# Nanobody variants against a winged helix-turn-helix protein

The target is a winged helix-turn-helix domain-containing protein from Pseudomonadota.

Target sequence: MNTRLHLARARRAWPILVRAAARRSPLTYGELTAKMGLHWRAAGWFLGVIQRHCAASGEPRLQAFAVNKQTRRPGKGYAGKRGARAHEKELDRVRAHRWSKKAPF

Starting nanobody, numbered sequentially along the chain: EVQLVESGGGLVQPGRSLTLSCAASGFTFSHYGMGWYRQAPGKQRELVAAIAFDAGEYADSVKGRFTISRDNAKNSIYLQMNSLRPEDTALYYCARLVFGPKWRADVWGQGTQVTVSS

Folding the sequences together gives this model.
């Protein structure tokens, strides 16, 4: 298992998601990975790193700003509630939170 | 108390399929990576498959035959094992994975036996 690769990718994704939150504009998994020069299937591991960090630190779920293209909501791997109202509430929490541009891990 | 309980093991003929299940309790399941390990007699326990968000990674020996999946609503992971071979015979363990310099298992289930034999 390539832990170092997934960590490096998560560090790259972090500022991209922070900027998406600042612009109030979620990215699809495809858009996020395209900004990183990666195939969309790569997101599942590096978002897992971000998800675990946010849970451990008690911060809002930054990964809520990565969404499925069709539904515009997070996919099955997302730790939060996936209903539209719950997702909007989490987006509000992420937007209100003061984020470091640089990944804290 | 954190618990992982595996099920679905059994005796099957080569070429057949089995699905293993692992039910988790006592922790916020969706916050962790999860994995399947196996230990054959006389061998060290080895990683078979792991899943973080929604993507699986696999040992080379099982790629294309095994699929890991998770259902956060049911606090469960699964291992679909197709085209089983005698060398897949082992005690299969569910594990909770923690992030660090290496992914490591910090909680284990009791295991479920898979035997592939004519």
């Amino acid at each position: 298992m390539n832990t170092r690769l997934h960590l490096a990718r998560a560090r790259r994704a972090w500022p991209i998601l922070v900027r998406a939150a600042a612009r109030r504009s979620p990215l699809t998994y495809g858009e996020l990975t395209a900004k990183m020069g990666l195939h969309w299937r790569a997101a599942g591991w590096f978002l897992g790193v971000i998800q675990r960090h946010c849970a451990a630190s008690g911060e809002p779920r930054l990964q809520a700003f990565a969404v499925n293209k069709q539904t515009r909501r997070p996919g099955k791997g997302y730790a939060g509630k996936r209903g539209a109202r719950a997702h909007e509430k989490e987006l509000d929490r992420v937007r209100a939170h003061r984020w470091s541009k640089k990944a804290p891990f | 108390e954190v618990q992982l309980v595996e099920s679905g093991g059994g005796l099957v003929q080569p070429g057949r399929s089995l699905t293993l299940s692992c039910a988790a309790s006592g922790f916020t399941f969706s916050h962790y990576g999860m994995g399947w390990y196996r230990q054959a007699p006389g061998k060290q326990r080895e990683l078979v498959a792991a899943i973080a968000f929604d993507a699986g990674e696999y040992a080379d020996s099982v790629k294309g035959r095994f699929t890991i999946s998770r259902d956060n609503a049911k606090n469960s992971i699964y291992l679909q094992m197709n085209s089983l071979r005698p060398e897949d015979t082992a005690l299969y363990y569910c594990a909770r994975l923690v992030f660090g310099p290496k992914w490591r298992a910090d909680v284990w289930g009791q295991g479920t036996q898979v035997t592939v034999s004519s």

All structures and outcomes here are computed predictions, and none has been confirmed by experiment.

1. The triple mutant F53V, E57R, F99S is disfavored by the calculation relative to its parent, the starting nanobody. In the parent, CDR2 residue F53 lies against target G44, L47, G48, Q51, G77 and Y78, while its loop neighbor E57 hydrogen-bonds to target H6. In CDR3, F99 meets target V49 and R52. The mutant cannot be placed reliably, and the cost cannot be divided among the two lost rings and the charge reversal.

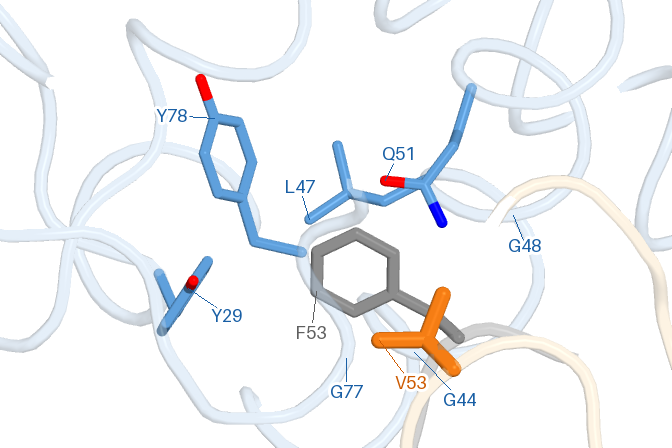
F53V is overlaid on the parent's pose, with the old side chain gray, the new one orange, and target residues including Y29, Q51 and Y78 blue. Each close-up shows one of several predicted models, with close polar atoms joined by dashes; the text follows the consensus of the predictions, so the two can differ.

2. G56Y, in CDR2, is disfavored. The parent's glycine only grazes target W45, and the tyrosine version has no dependable predicted position. The loop may need glycine's backbone freedom, or may lack room for a ring.

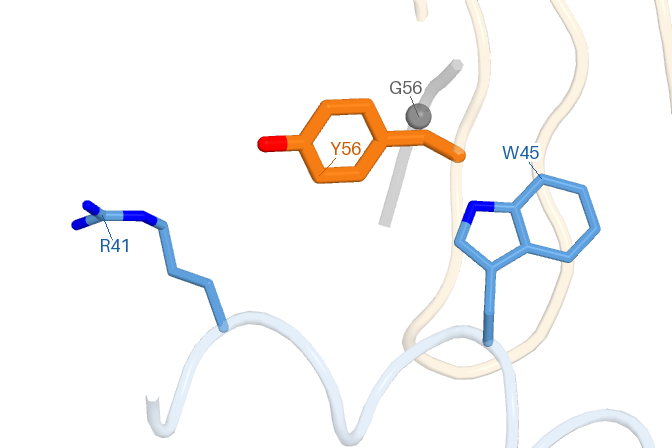
G56Y is superimposed on the parent's pose beside target R41 and W45.

3. The calculation disfavors I51M, A55L and E57N together. Of these CDR2 residues, I51 brushes target W45, A55 rests on target G44 with a backbone hydrogen bond to W45, and E57 contacts target M1, H6 and W45. The mutant's placement is uncertain, and any of the three mutations could be responsible.

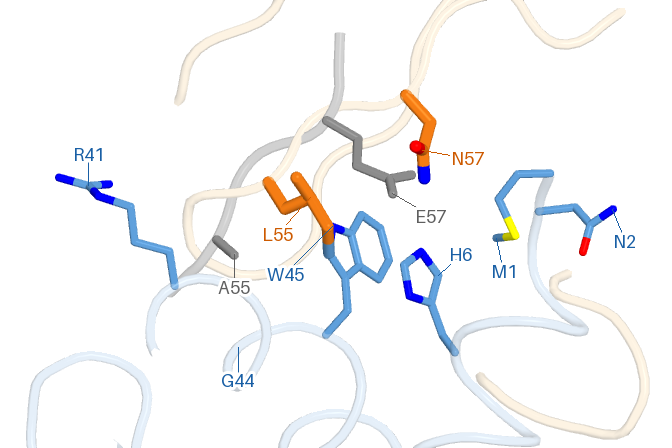
E57N and A55L are shown with target M1, H6, G44 and W45.

4. E57S alone is also disfavored. The parent's glutamate lies along target M1 and W45 and hydrogen-bonds to target H6. No trustworthy complex emerges with serine, which is uncharged and plausibly too short to do both jobs.

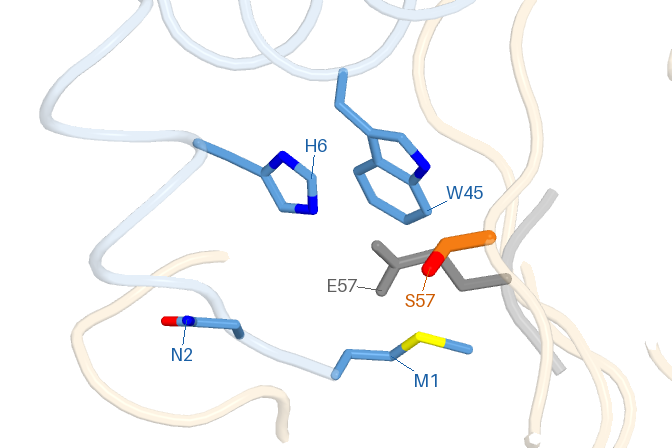
E57S appears with target M1, N2, H6 and W45.

5. The binder mutation A55K is disfavored. It puts a long, charged chain where alanine sits close against target G44 and W45. Crowding is a possible cause, but the modelled complex is too uncertain to show it.

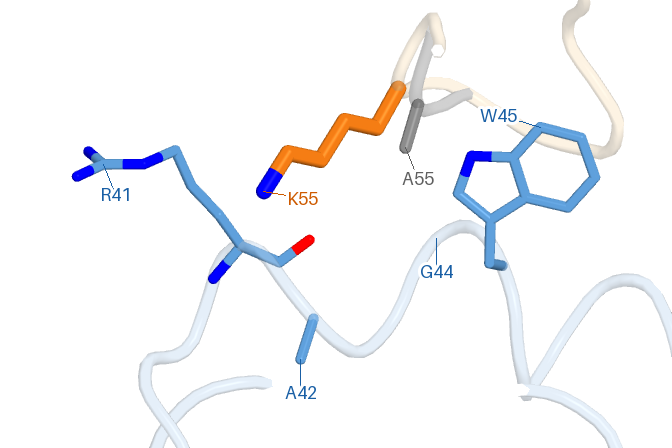
A55K is laid onto the parent's pose near target R41, G44 and W45.

6. With A55S, the calculation again favors the parent. Serine adds only a hydroxyl and could in principle keep the backbone bond to target W45, yet the mutant finds no clear position. Bulk alone is therefore an unlikely explanation, and the contact with target G44 may suit a nonpolar methyl group.

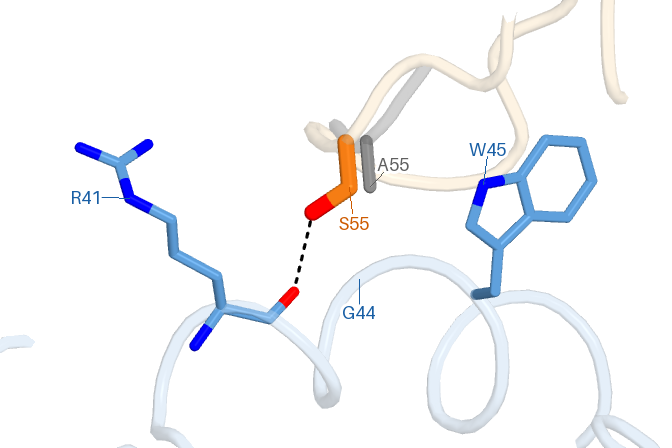
A55S is shown beside target R41, G44 and W45.

7. P101V, in CDR3, is about neutral, and the parent is retained. Proline only skims target T3, and valine makes no persistent contact, so this side chain seems to contribute little in this parent.

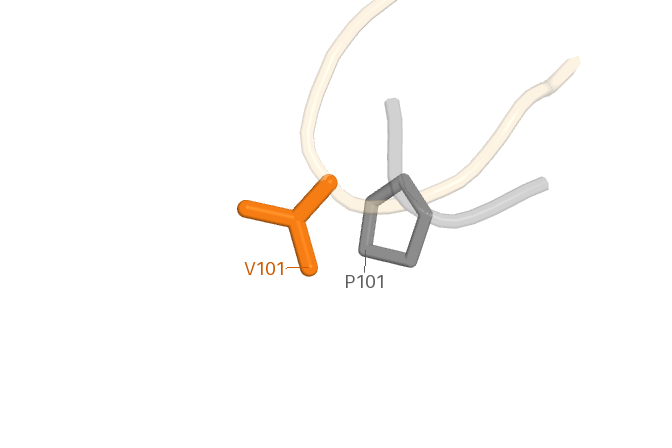
P101V is shown with no target residue near enough to draw.

8. In CDR1, Y32L is disfavored. The parent's tyrosine lies against target R52, and an aromatic face is a good partner for arginine's flat, charged end. Leucine cannot offer that face or a hydroxyl, which may be why no reliable complex is predicted.

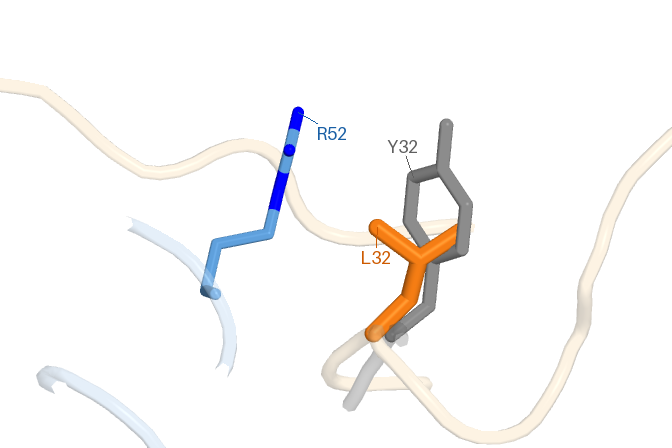
Y32L appears next to target R52.

9. The calculation disfavors A55F in the binder. A ring replaces the methyl group beside target G44, and the binding geometry becomes uncertain. Since charged, small polar and aromatic replacements each lose to alanine, the position appears to need something both small and nonpolar.

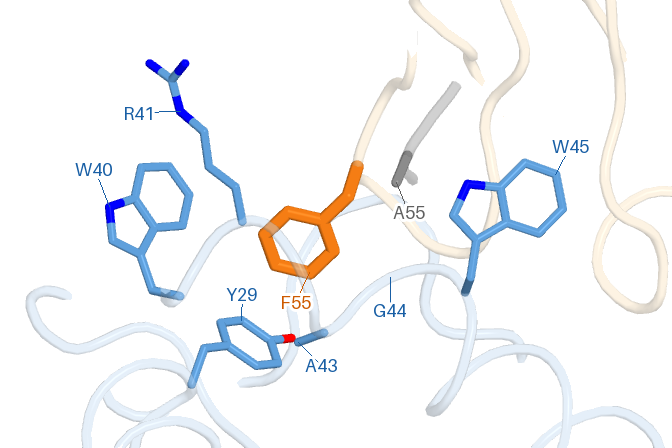
A55F is shown among target Y29, W40, R41, G44 and W45.

10. I51L is disfavored. Isoleucine has only marginal contact with target W45, and the mutant has no well-defined placement, so contacts do not explain the result. The branching of isoleucine may help support CDR2.

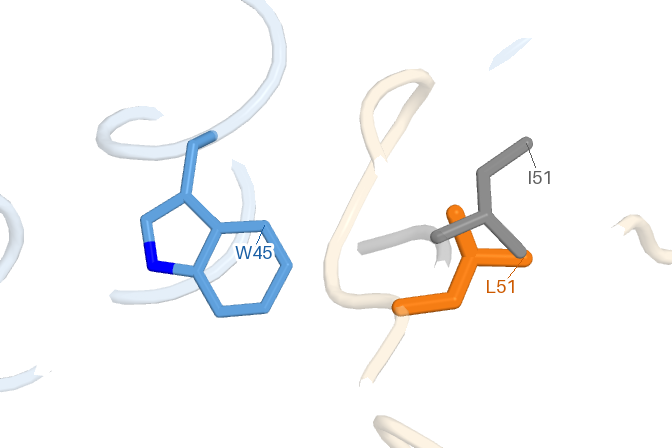
I51L is drawn with target W45.

11. F99L is strongly favored by the calculation and becomes the parent. Phenylalanine lies on target V49 and R52, whereas leucine sits against G48 and V49 of the same helix. Elsewhere, binder D54 gains a backbone-to-backbone hydrogen bond with target G44, and binder A55 and P101 gain contact with target W45 and F105, respectively. Binder E57 loses its packing against target H6. The smaller hydrophobic side chain probably fits the helix better and lets the neighboring loops settle.

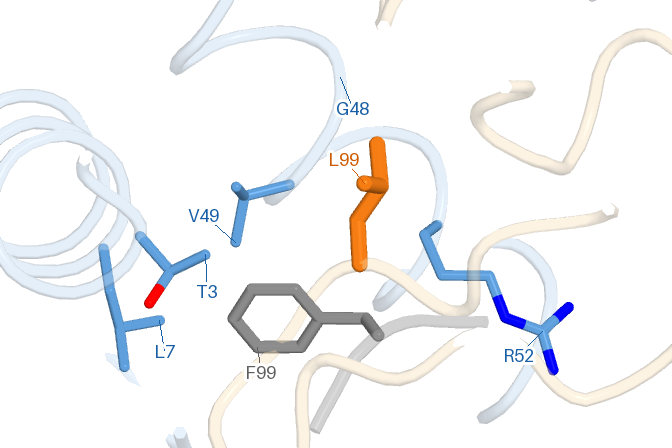
F99L is shown with target T3, L7, G48, V49 and R52.

12. Against this parent, S30Y is strongly disfavored. The CDR1 serine tucks against target A79 while its backbone hydrogen-bonds to target Q51. Tyrosine may be too large for so close an approach, although the mutant gives no firm structure in which to check this.

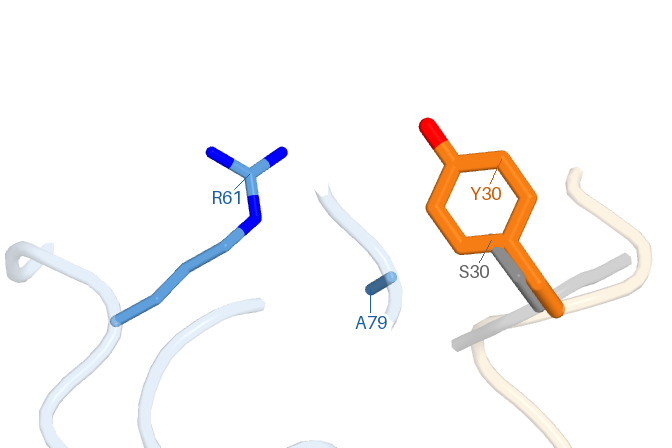
S30Y appears with target R61 and A79.

13. Combining A50Y, D54N and A55Y in CDR2 is disfavored by a wide margin. In the parent, A50 touches target M1 and W45, D54 bonds to the backbone of target G44, and A55 meets target G44 and W45. The mutant's position is unresolved. Crowding by the tyrosines would agree with the earlier results at binder position 55, but no single mutation can be blamed.

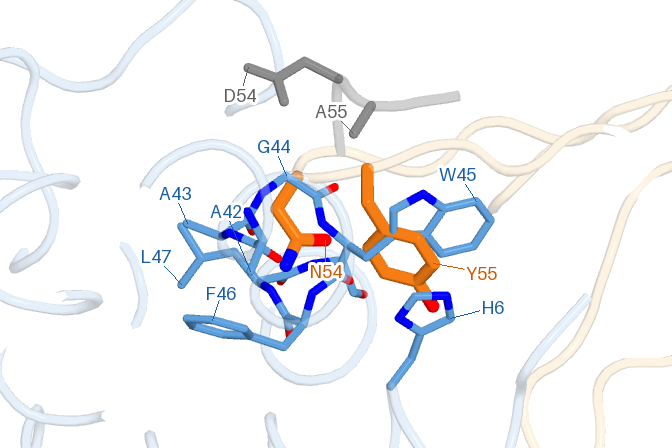
D54N and A55Y are overlaid on the parent's pose near target H6 and residues A42 through G48.

14. The calculation favors H31S, G33A and F53Y together, and all three are carried forward. Binder H31 leans on target A55, whereas S31 hydrogen-bonds to target R52. Binder Y53 keeps the phenylalanine's packing partners and adds a hydrogen bond to target Y29, a natural use for its hydroxyl. Binder position 33 makes no lasting contact before or after. The backbones of binder G100 and P101 gain bonds to target T3, and binder S30 gains one to the backbone of target A79. In exchange, binder Y32 and D54 lose bonds to target R52 and G44, and binder A50 leaves target M1. The new polar contacts plausibly help, but the credit belongs to the set.

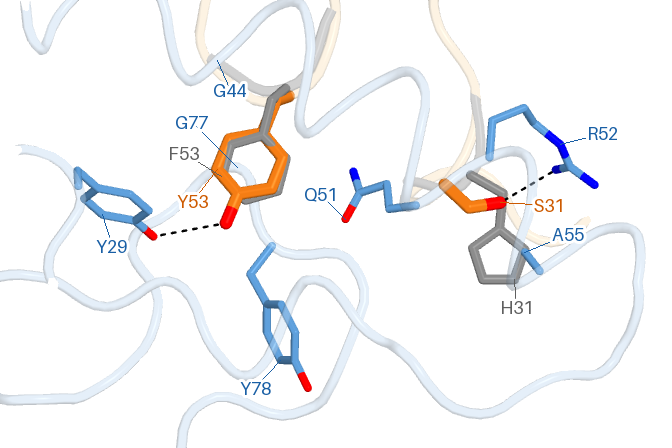
F53Y and H31S are shown with target Y29, Q51, R52, A55 and Y78.

15. S31R is heavily disfavored. Arginine gives up serine's hydrogen bond to target R52, rests on target A55 and brings its positive charge close to target R61. Backbone bonds from binder G100, P101 and K102 to target T3 also disappear, though binder A50 regains target M1 and binder A55 regains its bond to target W45. Charge repulsion and the lost bonds probably outweigh those gains.

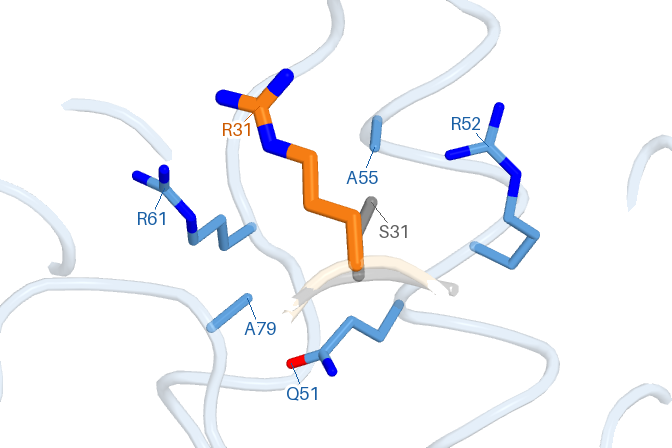
S31R is drawn among target Q51, R52, A55, R61 and A79.

16. W103I, in CDR3, is favored and joins the parent. Tryptophan contacts target M1, T3 and W45, while isoleucine keeps only M1 and T3. Target W45 instead gains packing from binder L99 and a backbone hydrogen bond from binder A55, although binder K102 loses its bond to target T3. Removing the large ring may let the rest of the binder close around the target's tryptophan.

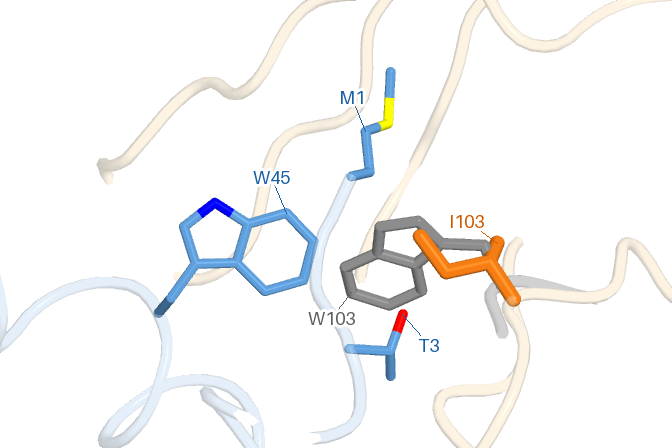
W103I appears with target M1, T3 and W45.

17. The calculation strongly disfavors A52W in CDR2. Alanine touches only target W45, whereas tryptophan spreads across target T3, H6, W45 and V49. Binder Y53 and G56 gain backbone bonds to target G44 and W45, respectively, but W45 loses its packing with binder A50 and E57 and its bond to binder A55. The new ring seems to make its contacts by displacing a better arrangement.

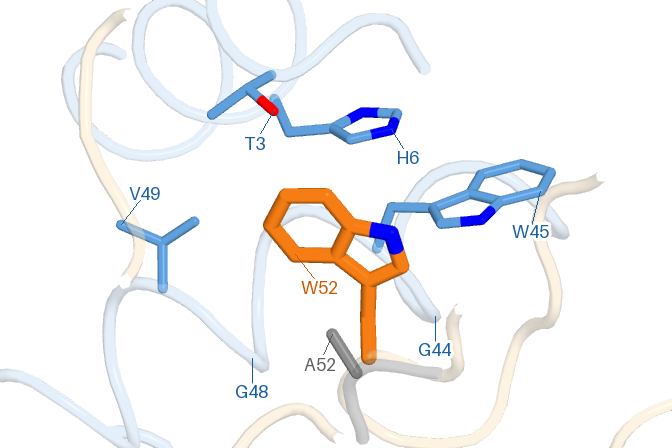
A52W is shown with target T3, H6, W45 and V49.

The best design overall is mutant 16, which carries H31S, G33A, F53Y, F99L and W103I. It is strongly favored over the starting nanobody, and its interface is predicted with confidence.

Final sequence: EVQLVESGGGLVQPGRSLTLSCAASGFTFSSYAMGWYRQAPGKQRELVAAIAYDAGEYADSVKGRFTISRDNAKNSIYLQMNSLRPEDTALYYCARLVLGPKIRADVWGQGTQVTVSS

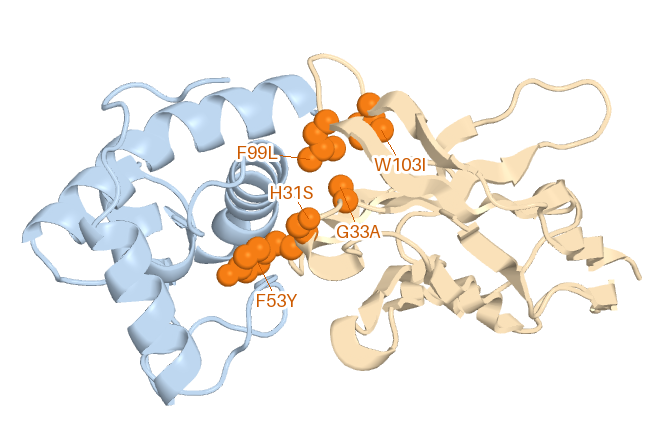
The final complex shows the target in pale blue and the binder in pale orange, with side chains that differ from the start as orange spheres.

The predictions favor a binder that surrounds target W45 with mostly compact, nonpolar side chains: alanines at 50, 52 and 55, and leucine at 99. Binder E57 completes this group and hydrogen-bonds to target H6. Isoleucine is preferred to tryptophan at 103, where it joins framework L47 against target M1.

Aromatic rings are favored at binder position 32, against target R52, and appear well suited to position 53, where tyrosine covers the surface around target G48 and Y78 and bonds to target Y29. Small polar residues suit binder positions 30 and 31, facing target Q51, R52 and A79.

The predictions argue against large rings at binder positions 30, 52, 55 and 56, and against arginine at 31, near target R61. Even the modest binder mutations I51L and A55S are disfavored, as is E57S, so I51, A55, G56 and E57 are best kept.